The surface this binder covers is largely helical, a mix of hydrophobic, polar and charged side chains bordered by loops and an acidic tail. It belongs to a STAS-like domain-containing protein from Deinococcus, and the binder is a 71-residue helical minibinder. Every structure and every effect on binding described here is computed, not measured.

Target sequence: MEITKVSLVNIAKTSVCTSSEDGIRVYDTIITEFTKNHIVDLSFKDVKYVISAFLNAAIGQLYKDYSDTYLRERLALSHVNNEQLEILREVIANAKKYYTNMALYEEHRREILGDDDGED

Starting binder: MKKKEIYKKFIEDLSKLLSEKSREKLLKLFDKYEKEGDDNIFYHAYYIFPGSKLKKSAEKLIFKYEKELRK

In silico complex, binder last:
């Protein structure tokens, strides 16, 4: 099974990984490799700063459609430090909770924002 | 700054992005989370604002206060 190295900094085009928009580009790259039956080695090399919003979009979102077993076999991390791992553990735990309760969170969003901010 | 104080200020700043009516609803929701012992405040904010014109402003506040929390 082929391994594809994916650089966070190269895909996000920044070492300051703080936006969900940039995180979505990483997510899209990962799922593209999964459709090719590849393993992804996601590299944190040269990341200066990362927050939960970026990691949730890039990695947390995978838990919508992929099991924990699948991701353990297909998604590897490299050059990740302990602080980044701590954030990522929180992101994964919360993503699993979110995708189990999507209807509740959509109700909360509608209650607070109504329909005027939720349309694309 | 203590964790509770950071979260309170984050929620206050987040609510200022909203109309007065929406602001009250946000504050009530986050008060409910606190009473239920749910302290995943940044992730709640992340999941409330996606797909809105306020998304970037909310993410800037998350960045600001998450950075402060991790000092």
């Amino acid at each position: 099974m082929e391994i594809t190295k994916v650089s966070l900094v190269n895909i996000a085009k920044t070492s300051v990984c703080t936006s969900s928009e940039d995180g979505i580009r990483v997510y899209d790259t990962i799922i593209t490799e999964f459709t090719k039956n590849h393993i992804v080695d996601l590299s944190f090399k040269d990341v200066k700063y990362v927050i939960s919003a970026f990691l949730n979009a890039a990695i947390g979102q995978l838990y919508k459609d992929y099991s924990d077993t699948y991701l353990r076999e297909r998604l590897a991390l490299s050059h990740v430090n302990n602080e980044q791992l701590e954030i990522l553990r929180e992101v994964i735990a919360n993503a699993k909770k979110y995708y189990t309760n999507m209807a509740l969170y959509e109700e909360h969003r509608r209650e607070i924002l109504g329909d005027d901010d939720g349309e694309d | 700054m203590k964790k509770k104080e950071i979260y309170k200020k984050f929620i206050e700043d987040l609510s200022k992005l909203l109309s007065e009516k929406s602001r009250e609803k946000l504050l009530k929701l986050f008060d409910k989370y606190e009473k239920e012992g749910d302290d995943n405040i940044f992730y709640h904010a992340y999941y409330i604002f996606p797909g809105s014109k306020l998304k970037k402003s909310a993410e800037k506040l998350i960045f600001k206060y998450e950075k402060e929390l991790r000092k």

Binder helix 2 lies against target H108 and I112, helix 3 faces target N56, N94 and Y98, and helix 4 runs past target S20, I51 and S52. Every substitution is in the binder. Each variant is made from and compared with the current lead, initially the starting design.

Binder Y47, in helix 3, hydrogen-bonds to target N56 and rests against N56, Y98 and Y105. What does Y47H do?

Prediction: The variant ranks about level with the current lead. Histidine keeps only the contact with target Y98, while binder Y43 picks up target N56, A95 and a hydrogen bond to the N94 backbone, which may compensate. Binder K55 loses its bond to target S20.

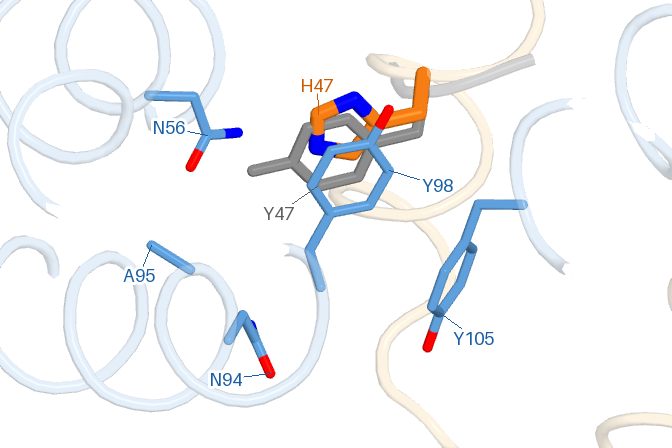
Y47H near target N56, N94 and Y98, with the old side chain in gray, the new one in orange and target residues in blue. Dashes in these pictures mark polar contacts in a single prediction; the description keeps to bonds found in a majority of the models.

In helix 2, binder K25 leans on target I112. How does K25P fare?

Prediction: Predicted binding is essentially unchanged. Proline still touches target I112, now joined by binder S22. Proline often disrupts helices, but no clear penalty appears here.

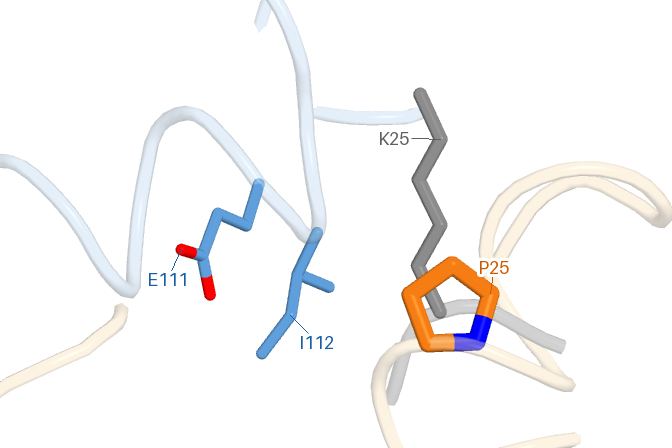
K25P beside target E111 and I112.

Binder Y33, also in helix 2, touches and hydrogen-bonds to target H108. What follows from Y33I?

Prediction: The ranking hardly moves. Isoleucine makes no lasting target contact, and binder N40 loses its hydrogen bond to target N94. Either these bonds matter little, or new contacts from binder S22 to target I112 and binder I48 to target R109 offset them.

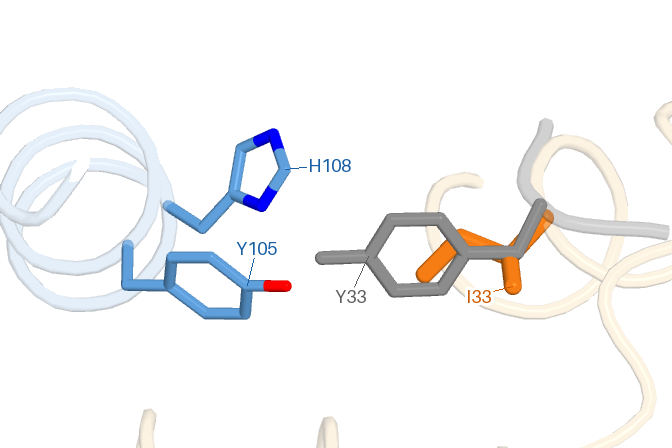
Y33I with target Y105 and H108.

Binder Y43, in helix 3, sits against target N94. What is the effect of Y43F, which removes its hydroxyl?

Prediction: The predicted effect is neutral. Phenylalanine touches target S52, E90, V91 and N94, while binder F63 loses contact with target Y49. Touching more residues is apparently not enough in itself.

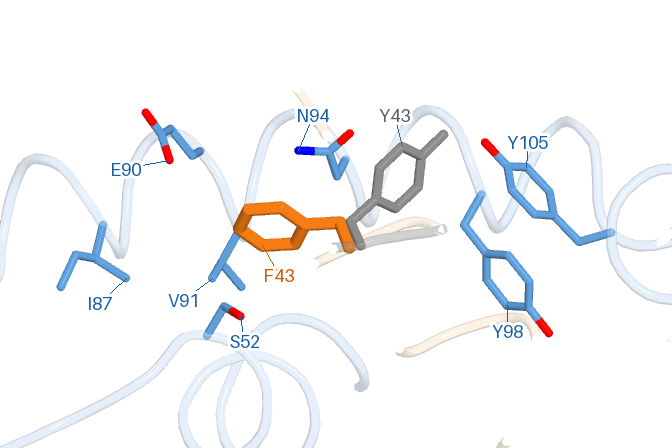
Y43F among target S52, E90, V91 and N94.

Binder G51 lies in a loop and only grazes target D117. Where does G51D rank?

Prediction: It ranks alongside the current lead. Aspartate finds no steady partner, which may explain why an extra negative charge near the target's acidic tail is tolerated.

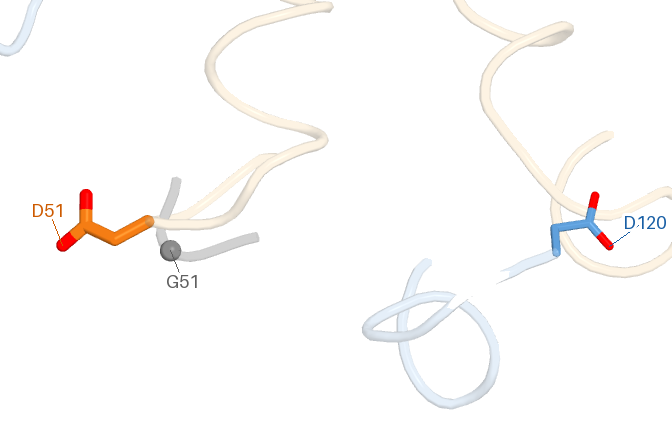
G51D shown with target D120.

In helix 4, binder E66 nestles against target I51 and S52 and hydrogen-bonds to both the backbone and side chain of S52. What happens with E66K?

Prediction: Predicted binding is far weaker, and the binder cannot be placed reliably. Lysine reverses the charge and cannot accept hydrogen bonds, so it probably undoes the attachment to target S52.

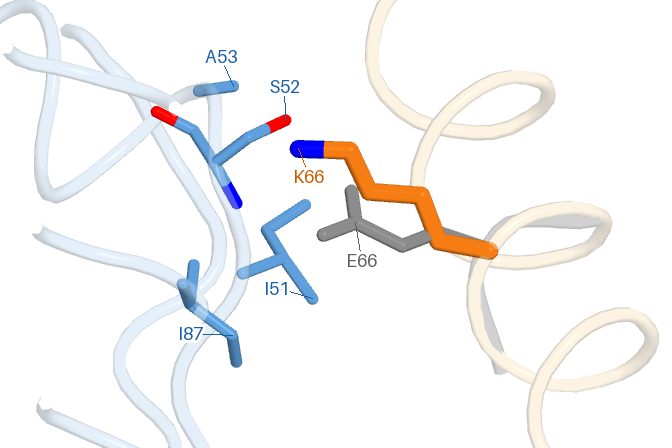
E66K laid onto the earlier design's pose, near target I51, S52 and A53.

Binder E66 holds target S52 through a carboxylate. How does E66Q, with an amide of similar size, compare?

Prediction: It scores below the current lead, and its position on the target is uncertain. Glutamine can still hydrogen-bond, so the decline suggests that glutamate's charge or its paired acceptor oxygens matter.

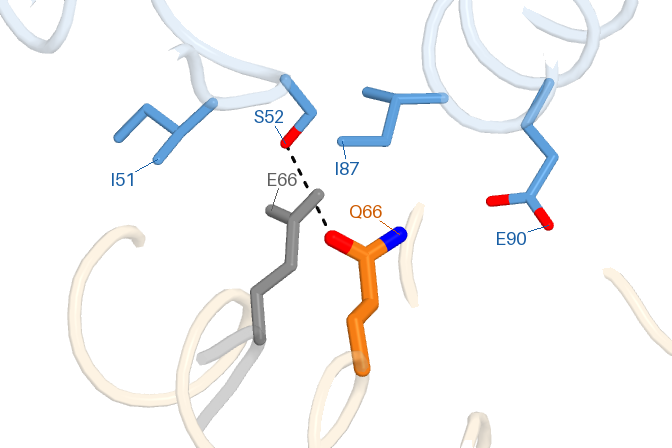
E66Q with target I51, S52, I87 and E90.

E66I puts a branched hydrophobic side chain where the binder's glutamate meets target I51 and S52. What results?

Prediction: This is a far poorer predicted binder, with no dependable arrangement of the complex. Isoleucine's side chain cannot hydrogen-bond, and any hydrophobic contact with target I51 presumably fails to make up for that.

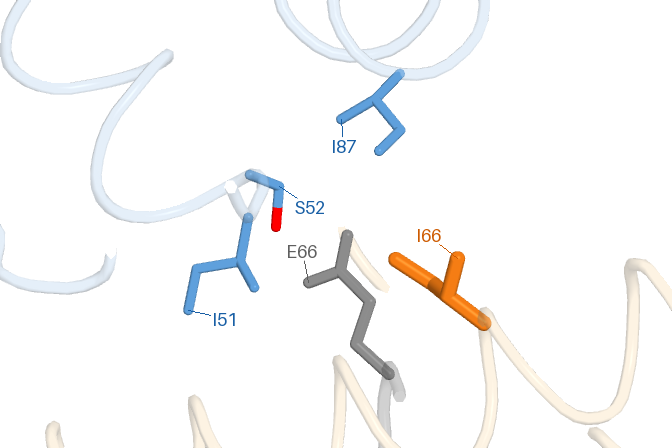
E66I near target I51, S52 and I87.

What does E66G do by removing the binder side chain that engages target I51 and S52?

Prediction: The predicted effect is strongly negative, and the binding geometry is unresolved. Glycine may loosen the helix, but the loss of the carboxylate is the simplest explanation shared by all four replacements.

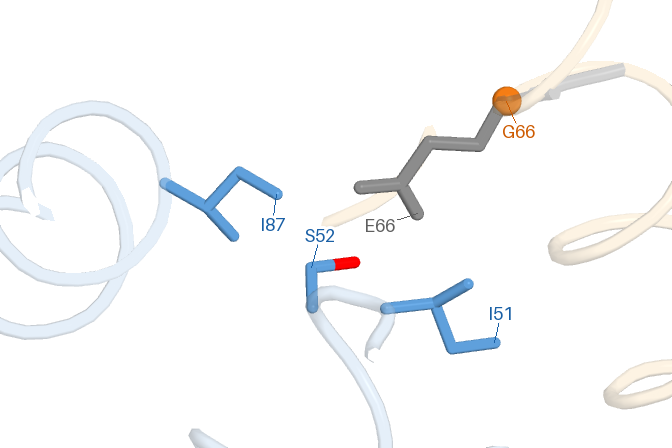
E66G laid onto the earlier design's pose, beside target I51, S52 and I87.

In helix 2, binder L26 contacts target I112, and binder L29 contacts target H108 and I112. How do L26F and L29V fare together?

Prediction: The pair scores about the same as the current lead. Both positions keep their partners, and valine adds target E111. Binder I48 and P50 reach target R109, while binder K55 loses its bond to target S20. This patch seems to accept different hydrophobic shapes.

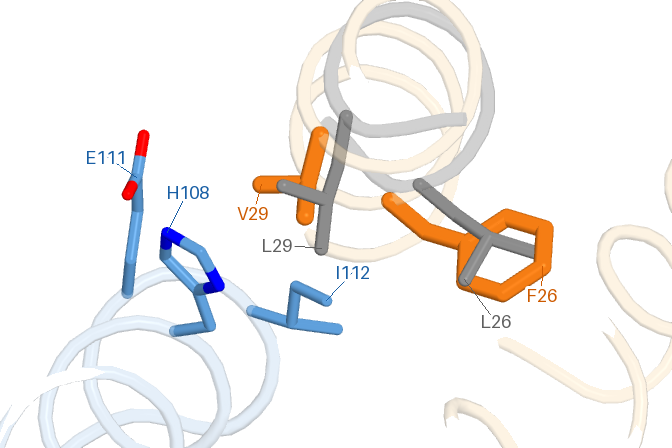
L26F and L29V against target H108, E111 and I112.

Y43A reduces the binder ring that touches target N94 to a methyl group. What changes?

Prediction: Predicted binding holds steady. Alanine still reaches target N94, although binder Y47 loses its hydrogen bond to target N56. The ring at position 43 appears to contribute little overall.

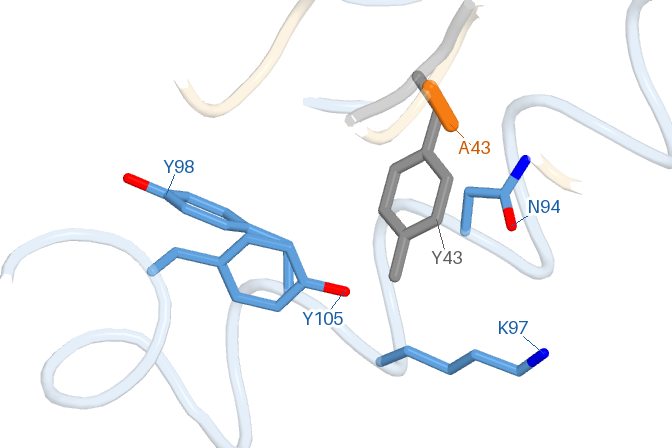
Y43A near target N94, K97 and Y98.

Y43N replaces the same binder ring, next to target N94, with a short amide. How does it rank?

Prediction: It ranks far better and becomes the current lead. Asparagine hydrogen-bonds to target N56 and the backbone of target E90 while touching V91 and N94. It thus bridges two target helices with polar bonds, a likely advantage over tyrosine, phenylalanine and alanine.

The surroundings shift too and may contribute. Binder D38 forms a salt bridge with target K97, binder Y47 meets target Y99, and the binder P50 backbone bonds to target R109. Binder Y33 and N40 lose their bonds to target H108 and N94, and binder H44 leaves target Y105.

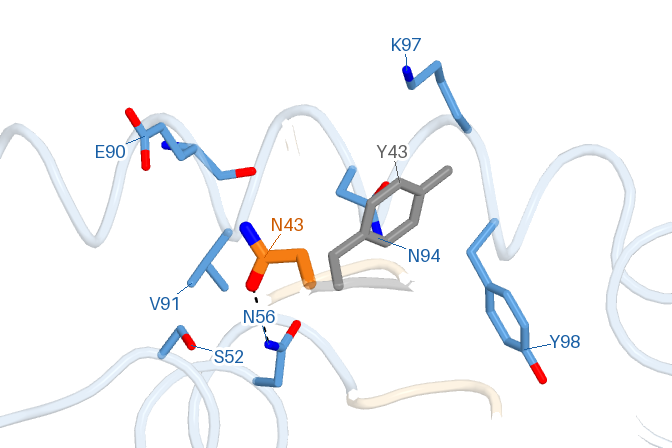
Y43N among target N56, E90, V91 and N94.

With Y43N carried forward, binder K25 hydrogen-bonds to the backbone of target E111. What comes of K25Y?

Prediction: There is no clear change in rank. Tyrosine bonds to target H108 and lies along H108, E111 and I112. Binder L18 and S22 gain contact with target I112, but binder L29 loses it and binder I48 leaves target L113, so gains and losses may cancel.

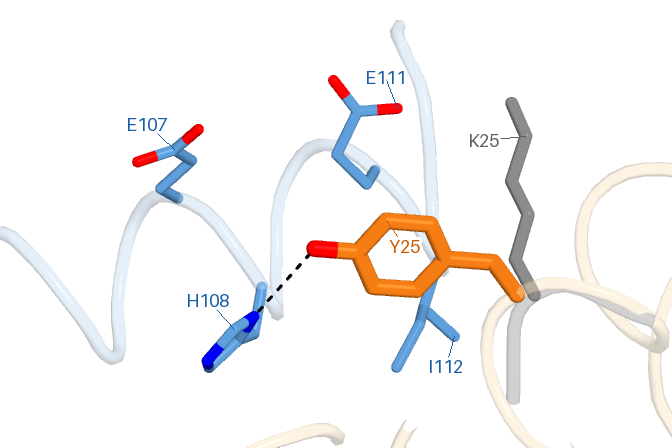
K25Y beside target H108, E111 and I112.

Binder N43 bonds to target N56 and the E90 backbone. What is the effect of N43L, similar in size but nonpolar?

Prediction: Predicted binding is weaker, so asparagine stays. Leucine fits against target S52, N56, V91 and N94 but makes neither hydrogen bond. Binder Y47 also leaves target Y99, while binder N40 gains a bond to target E90. The result suggests that asparagine's polar group matters beyond its size.

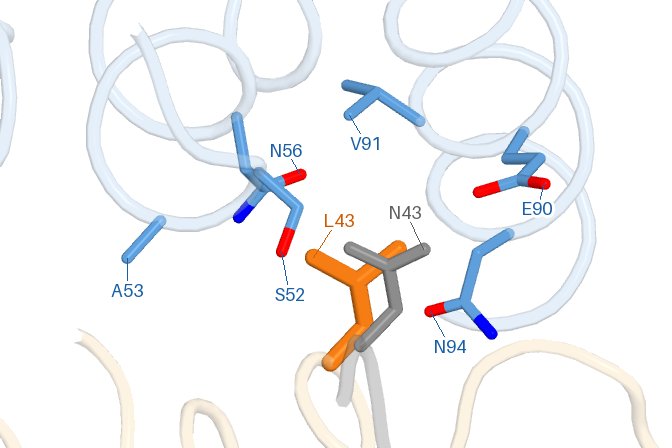
N43L with target S52, N56, E90, V91 and N94.

In helix 4, binder F63 rests on target T18 and I51. Where does F63H place?

Prediction: It places about even with the current lead. Histidine keeps both contacts and adds target Y49, so a more polar ring seems to serve equally well. Binder K55 regains its bond to target S20, while binder K25 and I48 lose their links to target E111 and L113.

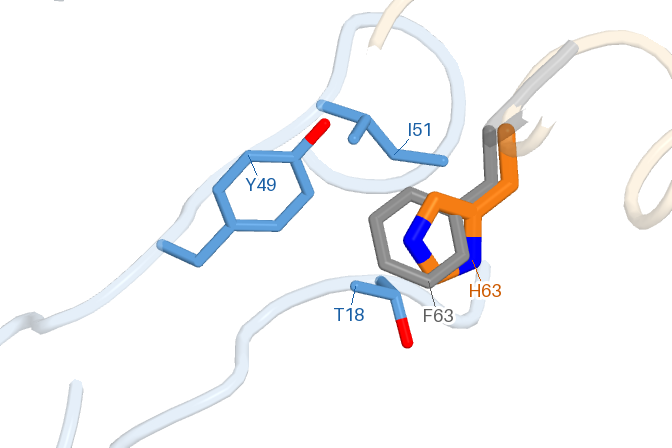
F63H against target T18, Y49 and I51.

In helix 3, binder I41 has no consistent target contact, while binder Y47 bonds to target N56 and touches N56, Y98 and Y99. What do I41V and Y47H do together?

Prediction: The variant scores above the current lead, and both substitutions are carried forward. Valine remains off the interface, while histidine hydrogen-bonds to target N94 and stays against Y98. Binder Y33 recovers its bond to target H108 and binder I62 meets target I51, though binder F49 leaves target L113 and binder P50 loses its backbone bond to target R109.

Y47H alone is neutral in the starting design. Histidine may suit this site better beside binder N43, or valine may adjust the binder's own packing, but no variant separates these possibilities.

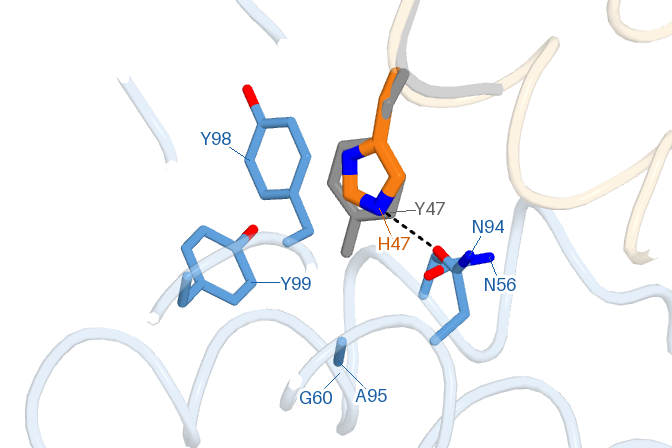
Y47H among target N56, N94, Y98 and Y99.

Binder L54, in helix 4, has no regular partner on the target. How does the larger side chain of L54Y fare?

Prediction: Predicted binding stays much the same. Tyrosine reaches target L113, as does binder F49, and the binder P50 backbone bonds to target R109 again. Binder N43 loses its bond to the target E90 backbone, possibly offsetting those gains.

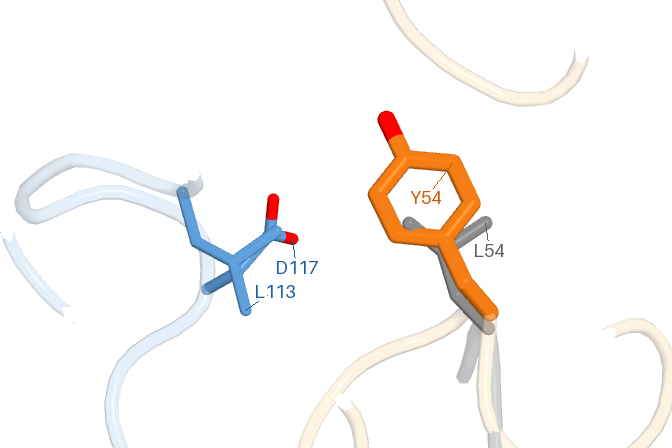
L54Y near target L113 and D117.

Binder P50, at the end of helix 3, touches target R109. What follows from P50K?

Prediction: The variant is a better predicted binder and takes over as the current lead. Lysine hydrogen-bonds to target Y98, and binder S19 gains a bond to target D116, while binder Y33 sits less snugly against target H108. The likely benefit is a long, flexible hydrogen-bond donor, whose positive charge may also suit this acidic target.

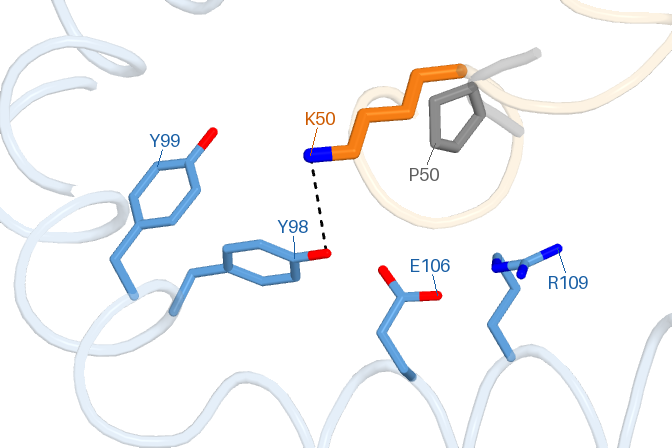
P50K with target Y98, Y99, E106 and R109.

Binder E12, in helix 1, makes no sustained target contact, and binder L54 now touches target G118. How do E12K and L54Y rank together?

Prediction: Their predicted effect is negligible, and neither is kept. Lysine finds no steady partner, and tyrosine only brushes target L113 and D117. As with L54Y alone, a ring here seems to add little.

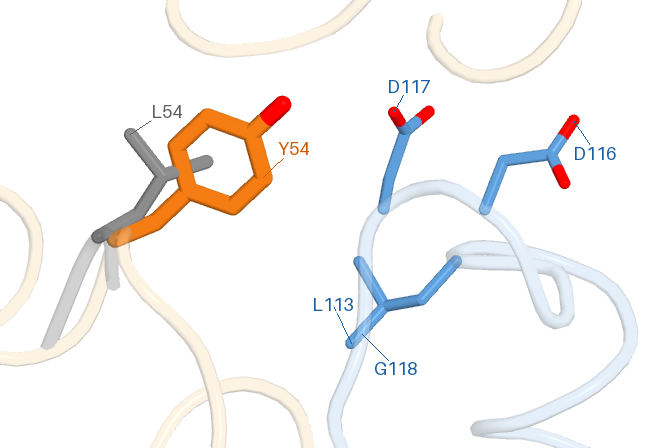
L54Y beside target L113, D116, D117 and G118.

The best design overall carries I41V, Y43N, Y47H and P50K. It ranks far better than the starting design, and its interface is predicted with confidence.

Final binder: MKKKEIYKKFIEDLSKLLSEKSREKLLKLFDKYEKEGDDNVFNHAYHIFKGSKLKKSAEKLIFKYEKELRK

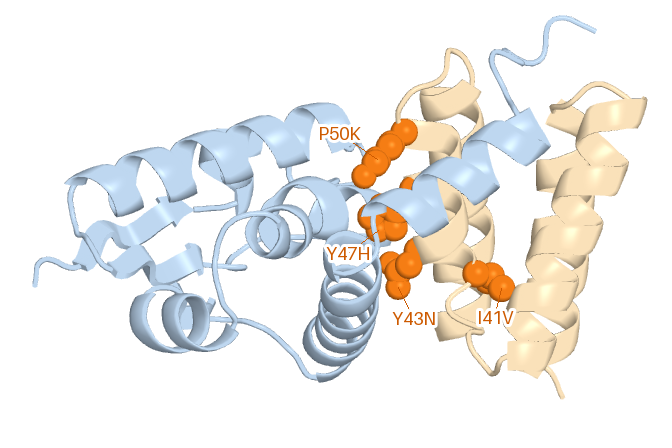
The whole final complex, with the target in pale blue, the binder in pale orange and side chains that differ from the start as orange spheres.

Against this target, the predictions favor well-placed polar groups over added bulk. Binder position 66 needs glutamate, bonded to the backbone and side chain of target S52. Binder position 43 does best with asparagine, linking target N56 to the E90 backbone. Lysine is favored over proline at binder position 50, where it reaches target Y98. Histidine at binder position 47 bonds to target N94, although its benefit appears only alongside binder V41 and N43.

Around these residues, the predictions are more permissive. Binder positions 26 and 29 accept other hydrophobic side chains against target I112, and position 63 takes either phenylalanine or histidine against target T18 and I51. The substitutions tried at binder positions 25, 33, 51 and 54 make little difference. The predictions argue against replacing binder E66, even with glutamine, against making position 43 nonpolar or aromatic, and against assuming that extra contacts alone will improve a design.